Mutations in a nanobody against a Cytophagales DUF7832 protein

A lone arginine stood out at the target site, the only basic residue on a largely helical surface rich in aspartate and glutamate. The target was a DUF7832 domain-containing protein from Cytophagales, and the binder was a 117-residue nanobody (VHH). All structures were computed, and each mutation's effect was inferred from the predicted complex rather than measured.

Target sequence: MLYDQANDHQNKEEFMDLSLTHAHTHIGVFLGWIVQNDLASEDFEDEAGLQIRHFLQRSISCCIFSELWDGTISDDMLNNEAKKFADAYYATGNYIQDYRKIFPKHECMYLVEDTWGNYKKVAKILDMRFLEWKNMNS

Starting binder: QVQLQESGGGLVQPGGSLRLSCAASGFLVSNRGMRWYRQAPGEEREFVAFIRGYNGKTNYADSVKGRFTISRDNGKNTLYLQMNSLKPEDTAVYFCVAKQFRRGESWGQGTQVTVSS

Folding the sequences together gives this model.
Amino acid sequence: MLYDQANDHQNKEEFMDLSLTHAHTHIGVFLGWIVQNDLASEDFEDEAGLQIRHFLQRSISCCIFSELWDGTISDDMLNNEAKKFADAYYATGNYIQDYRKIFPKHECMYLVEDTWGNYKKVAKILDMRFLEWKNMNS
Amino acid sequence: QVQLQESGGGLVQPGGSLRLSCAASGFLVSNRGMRWYRQAPGEEREFVAFIRGYNGKTNYADSVKGRFTISRDNGKNTLYLQMNSLKPEDTAVYFCVAKQFRRGESWGQGTQVTVSS
């Protein structure tokens, strides 16, 4: 299952004339949170080891990380627990909804800056949603 | 094309040591998760050792902990398995394995280790 890809965002009214890079930020934030929490699939983690290392060392940004993986979030990138979470949270539109709520002063979600401060804001909400989801499915 | 070539197997007495090598081509072993498996006659393939790609941390099957060490030499693009205090139950064909995202697993042809007095 494909949960998101950057190219699909180019057709959205709110995307306007932005470069494709702007579609990678929220995708890269989610992917970064996945690898930081050991939620990647074995196959993805094994292949992406260099990029994961650079992300965890903050040598590459969330946007860069997403671009290296073609702006995709797909089930084969996620371990079994993370697939079930993404089905309930990402596939339902709840991640995008939360992402917008975190940045209410950004008229356009694609203009959210690719910064570690913004990553941390989103990661904090992701931690909370994941814990809530785990408690409901335990 | 990813290829893995194991070497360094042989006949050794109980308590002895061997170092297995896995020469890789078509990709770099640095920062990639790599594994050793083994298969004894009539048995299914069994996990032996893992070296994690991004932080180099290792994990071992309980049967080999403290005796076997997985490592790599990035300059030679080679994975190693140092096997010490070998026992007859370590007799098997040993394989190095690379998981490739969306391309399945690449296995070497294996190298025979025989522990016998």

Residues were numbered sequentially along each chain, without an antibody numbering scheme. Each mutant was made from and compared with the reference, meaning the best design up to that point. The starting binder, which met the target with all three CDR loops, was the first reference.

Mutant 1. The takeaway for K99->R was that predicted binding held steady. In CDR3, the lysine had formed a salt bridge with target E42 and packed against D43, and arginine did the same, as might be expected when the charge is conserved. Binder R35 also gained a salt bridge to target E42, with no evident benefit. The reference was unchanged.

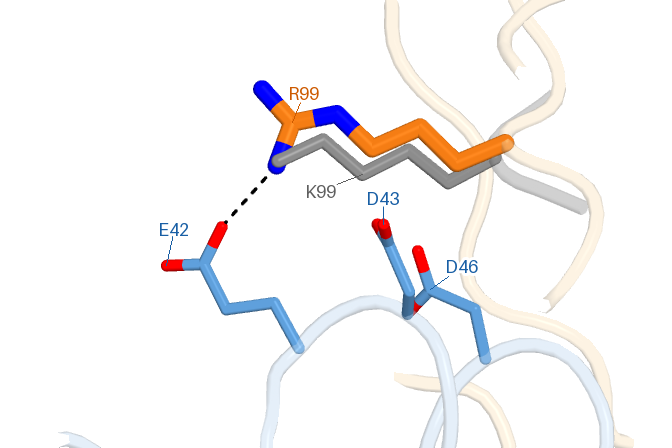
K99->R beside target E42, D43 and D46, with the old side chain in gray, the new one in orange and target residues in blue. The close-ups each come from a single predicted structure, whose polar contacts are dashed; a bond that most other predictions lack is treated as absent in the text.

Mutant 2. In the Y54->H mutant, predicted recognition of the target was far poorer than in the reference. This CDR2 tyrosine had hydrogen-bonded to target D38 and lain against E45, G49, I52, R53 and L56. With histidine, the binder could not be placed reliably, perhaps because this design depended on tyrosine's longer reach. Y54 stayed.

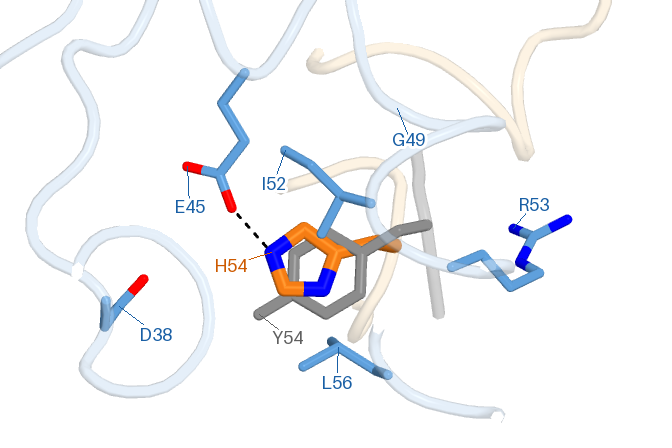
Y54->H with target D38, E45, G49, I52, R53 and L56.

Mutant 3. Introducing N31->L and Y54->V sharply decreased the binder's predicted affinity. In CDR1, N31 had rested on target L50 and hydrogen-bonded to R53. Leucine has no polar side chain for such a bond, and valine lacks the ring and hydroxyl that binder Y54 had presented. Either loss might explain why no dependable complex emerged, and both mutations were dropped.

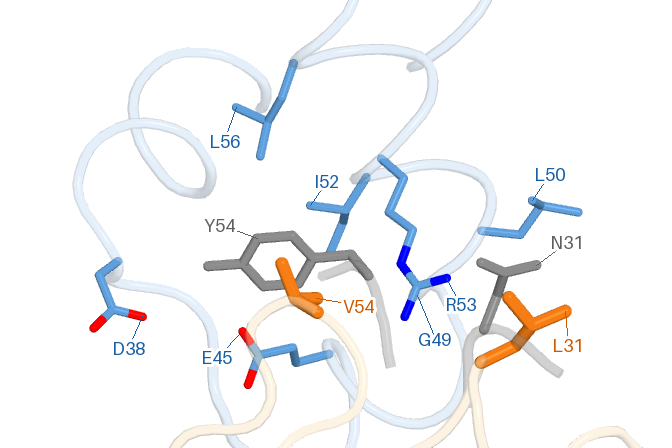
N31->L and Y54->V with target D38, E45, G49, L50, I52, R53 and L56.

Mutant 4. Entry note: the mutant carrying Q100->R and E105->P was predicted to bind more tightly than the reference. In CDR3, Q100 had only grazed target E47, and arginine grazed D43 and E47. Position 105 made no lasting contact before or after, so direct contacts did not explain the gain. A more positive loop may have suited the acidic site, or proline may have stiffened it. Both mutations entered the reference.

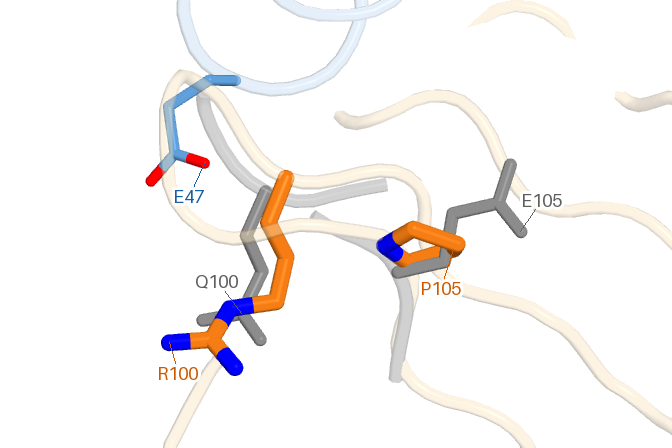
Q100->R and E105->P, shown with target E47.

Mutant 5. On the matter of Y54->H, now made alongside R100 and P105, predicted binding improved. In this reference the tyrosine still covered target E45, G49, I52, R53 and L56, but no longer bonded to D38. Histidine kept that packing except at L56 and added a hydrogen bond to E45. The mutation that had been so costly in mutant 2 thus depended on its background, possibly because the tyrosine hydroxyl had become dispensable. H54 was carried forward.

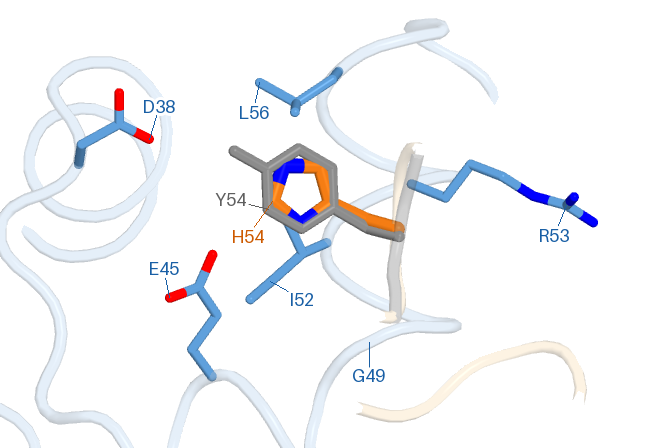
Y54->H among target D38, E45, G49, I52, R53 and L56.

Mutant 6. For R32->E with F101->R, the takeaway was a steep deterioration in predicted binding. R32 in CDR1 had touched target D46 and paired with E47. F101 in CDR3 had nestled among target D43, F44, E47, W69, D76 and M77, with a backbone hydrogen bond to E47. The mutant found no convincing position. It probably suffered from placing an acid beside acids, a charge in a partly hydrophobic pocket, or both, and it was discarded.

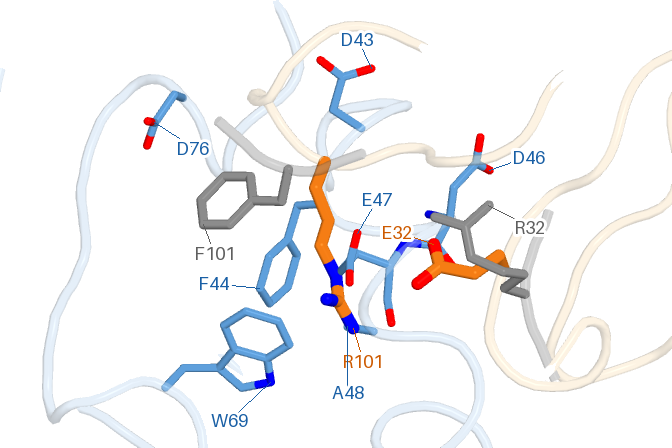
R32->E and F101->R laid onto the earlier design's pose, with target D43, F44, D46, E47, W69 and D76.

Mutant 7. With N31->D and K99->R, modelled recognition of the target improved over the reference. Binder D31 kept the asparagine's packing and main-chain hydrogen bond with target L50 and added a salt bridge to R53, the site's lone arginine. Where K99 had paired only with target E42, R99 paired with E42 and D43 and leaned on D46. The backbones of binder S30 and G53 gained hydrogen bonds to target R53, and binder R52 settled against E45. In exchange, binder R32, R52 and H54 lost their polar links to target E47, D38 and E45, respectively. K99->R had been neutral alone, but in another background, so the credit could not be assigned. Both mutations were kept.

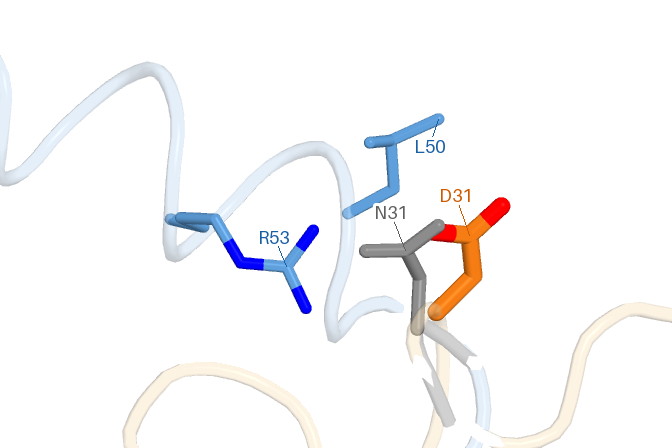
N31->D with target L50 and R53.

Mutant 8. Introducing R35->E greatly decreased predicted affinity. This CDR1 arginine had formed a salt bridge with target D46 and lain against E42. Glutamate presumably turned attraction into repulsion, and the binder's placement became uncertain. R35 was retained.

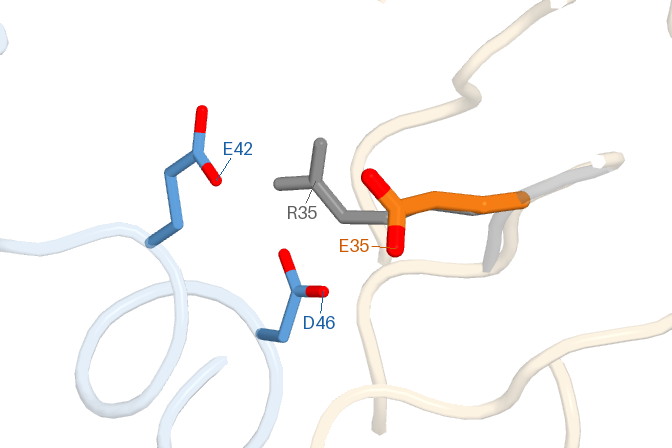
R35->E laid onto the earlier design's pose, near target E42 and D46.

Mutant 9. Entry note: the R99->A mutant was predicted to bind far less tightly than the reference. A methyl group could not replace the arginine's salt bridges to target E42 and D43 or its packing on D46, and no reliable complex was obtained. Since lysine and arginine had both served here, the position appeared to need a long, positive side chain. R99 stayed.

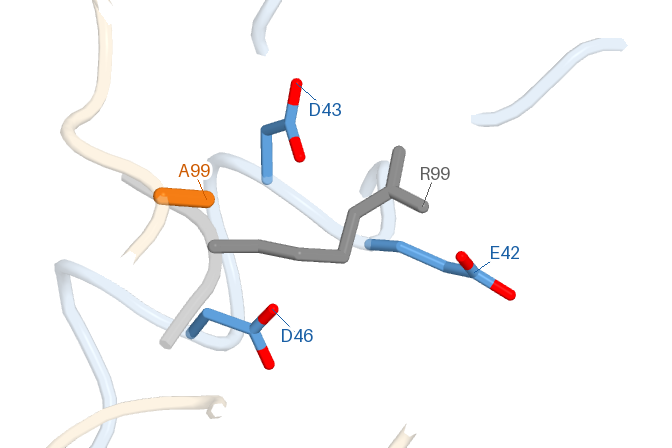
R99->A with target E42, D43 and D46.

Mutant 10. As for S30->N with R32->K, predicted binding suffered. In CDR1, N30 kept the serine's backbone hydrogen bond to target R53. K32 traded the arginine's packing on target D46 for a salt bridge to E47 and a hydrogen bond to that residue's backbone, while binder R52 regained its bridge to D38. The lost packing may have mattered, but the contacts gave no clear explanation. The pair was not adopted.

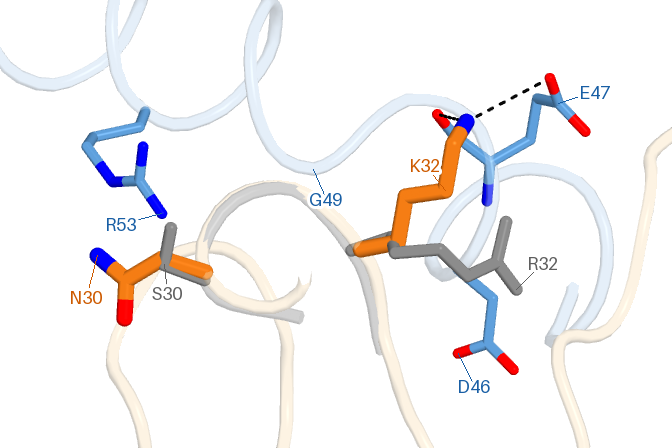
S30->N and R32->K with target D46, E47, G49 and R53.

Mutant 11. The takeaway for F101->L with R102->I was that predicted binding deteriorated badly. In CDR3, F101 had occupied the pocket around target F44, W69 and M77, and R102 had hydrogen-bonded to S74 and formed a salt bridge with D76. Leucine may have filled the pocket less well than the ring, and isoleucine's side chain could make neither polar contact. With no trustworthy model of the complex, the effects could not be separated. The reference stood.

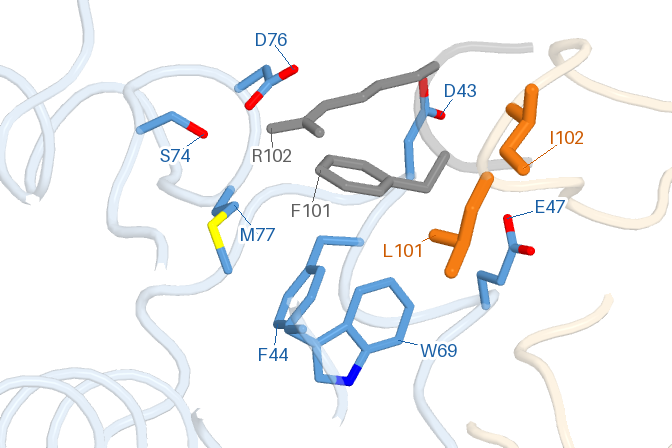
F101->L and R102->I laid onto the earlier design's pose, with target D43, F44, E47, W69, S74, D76 and M77.

Mutant 12. In the mutant with D31->Y and G33->L, predicted recognition was much poorer than in the reference. Tyrosine removed the charge that had paired with target R53. Leucine added bulk where the CDR1 glycine had come close enough to bond, backbone to backbone, with target D46. Either change could have left the binder without a settled position, and neither was kept.

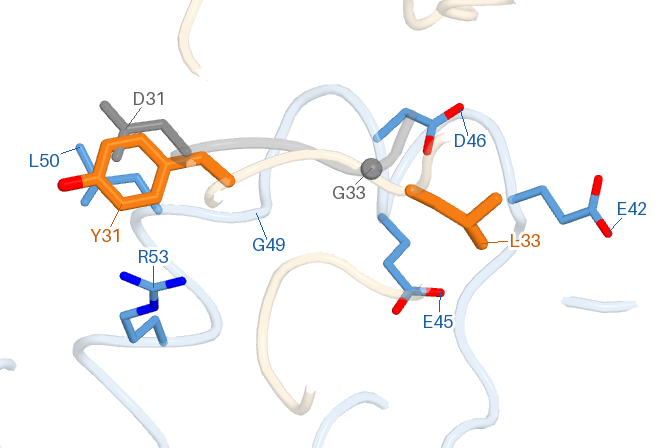
D31->Y and G33->L with target E42, E45, D46, G49, L50 and R53.

Mutant 13. Introducing S30->N and N55->D increased predicted affinity. N30 again preserved the backbone bond to target R53, and position 55 in CDR2 had no persistent contact as either residue. Binder R52 recovered its salt bridge to target D38, but that had also happened in mutant 10, so the contacts did not account for the gain. The contrast between those mutants suggested that the mutation accompanying S30->N mattered. N30 and D55 joined the reference.

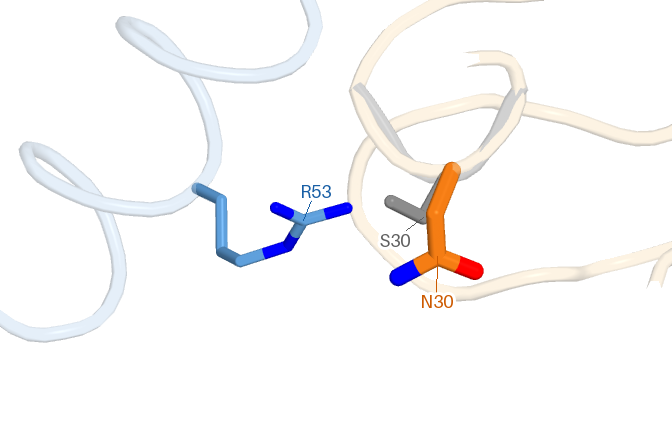
S30->N with target R53.

Mutant 14. Entry note: the R35->Q mutant was computed to bind far less tightly than the reference. Glutamine is polar but could not reproduce the salt bridge to target D46, and the complex was poorly defined. Taken with mutant 8, this implied that avoiding repulsion was not enough and that arginine's charge or reach was needed. R35 stayed.

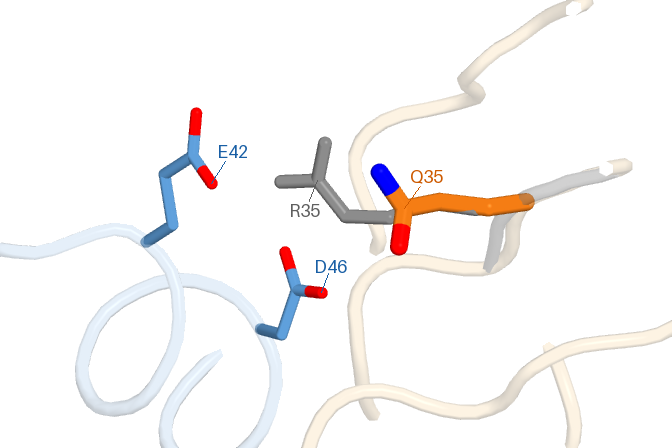
R35->Q laid onto the earlier design's pose, beside target E42 and D46.

Mutant 15. On the matter of R32->M with R100->V, predicted binding suffered heavily. M32 lay against target E47, where the arginine had lain against D46. V100 still brushed E47 but no longer D43. Binder D31 gained a main-chain bond to target G49, and R35 a salt bridge to E42, while binder H54 lost its packing on L56 and R103 its bridge to E47. Removing positive charge near an acidic surface was a plausible cause, although neither replaced arginine had held a salt bridge in the reference. Both mutations were set aside.

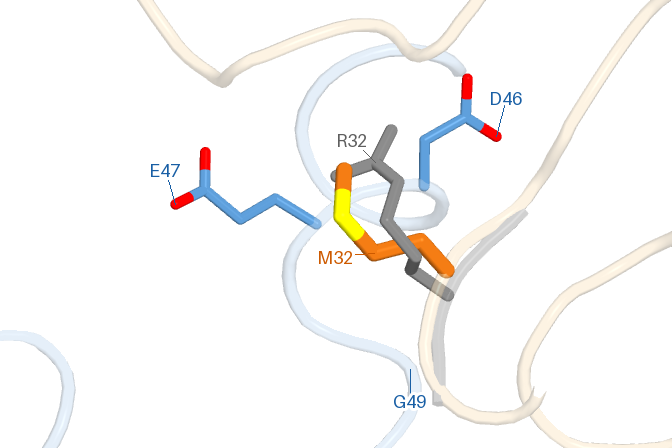
R32->M with target D46, E47 and G49.

Mutant 16. For G33->K with R102->E, the takeaway was a severe loss of predicted binding. Lysine may have crowded the close backbone approach to target D46, despite its complementary charge. Glutamate put a negative charge where R102 had engaged target S74 and D76. No credible binding arrangement emerged to distinguish these explanations, and the reference was kept.

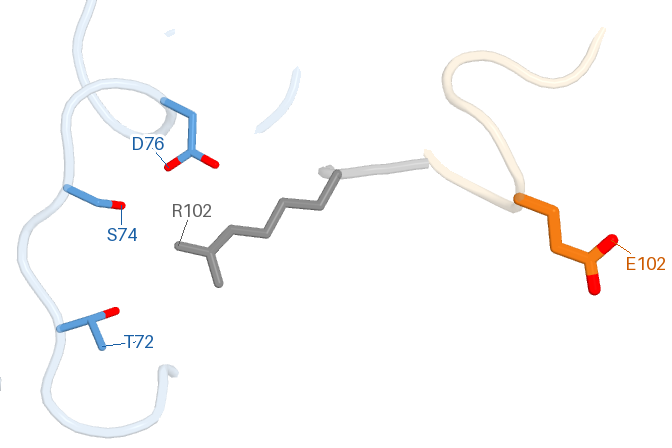
R102->E laid onto the earlier design's pose, with target T72, S74 and D76.

Mutant 17. In the R52->M mutant, modelled recognition was far poorer than in the reference. The CDR2 arginine had formed salt bridges with target D38 and E45, whereas methionine only packed against E45 and D46, and the binder shifted. Binder G33, R35 and F50 made new contacts with target D46, D43 and E42, respectively, but N30 lost its bond to target R53 and D31 its hold on L50. The arginine's salt bridges therefore seemed to help orient the whole binder. R52 was retained.

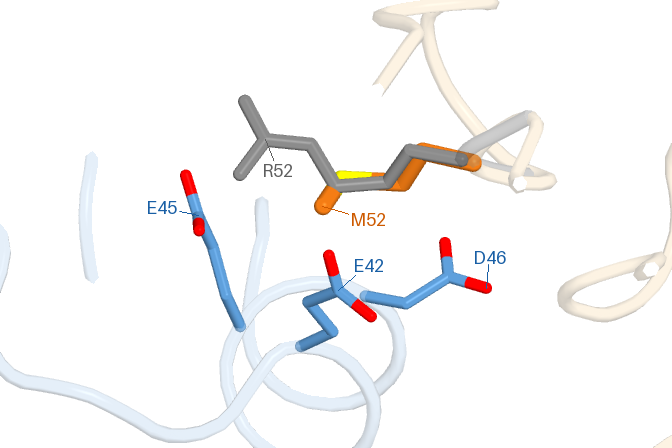
R52->M with target E42, E45 and D46, the old binder laid onto the new pose.

The best design overall was mutant 13, which carried S30->N, N31->D, Y54->H, N55->D, K99->R, Q100->R and E105->P. It was predicted to bind far better than the starting binder, and its interface was modelled with confidence.

Final binder: QVQLQESGGGLVQPGGSLRLSCAASGFLVNDRGMRWYRQAPGEEREFVAFIRGHDGKTNYADSVKGRFTISRDNGKNTLYLQMNSLKPEDTAVYFCVARRFRRGPSWGQGTQVTVSS

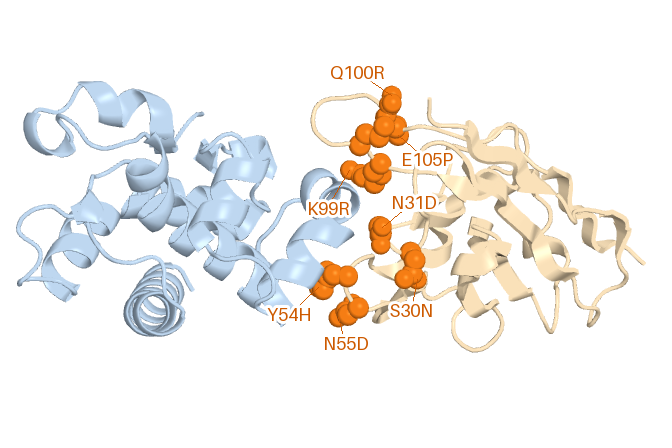
The whole final complex, with the target in pale blue, the binder in pale orange and side chains that differ from the start as orange spheres.

Against this target, the predictions favored long, positive side chains facing the acidic surface. Binder R35 paired with target D46, R52 with D38 and E45, R99 with E42 and D43, R102 with D76, and R103 with E47. The evidence was firmest at binder positions 35, 52 and 99, where single mutations that removed the charge were very costly. Binder F101 supplied an aromatic ring to the pocket at target F44, W69 and M77, although it was only ever changed together with another residue.

Around target R53, the favored design offered an aspartate at binder position 31 and backbone hydrogen bonds from positions 30, 53 and 54. It also had a flat ring at 54 against the target helix, with histidine preferred to tyrosine only after CDR3 had changed, and a glycine at 33 where the backbones met. The predictions argued against neutral or acidic replacements for the salt-bridging arginines. On the weaker evidence of paired mutations, they also argued against adding bulk at 33, losing the ring at 101, and giving up the arginines at 32 and 100.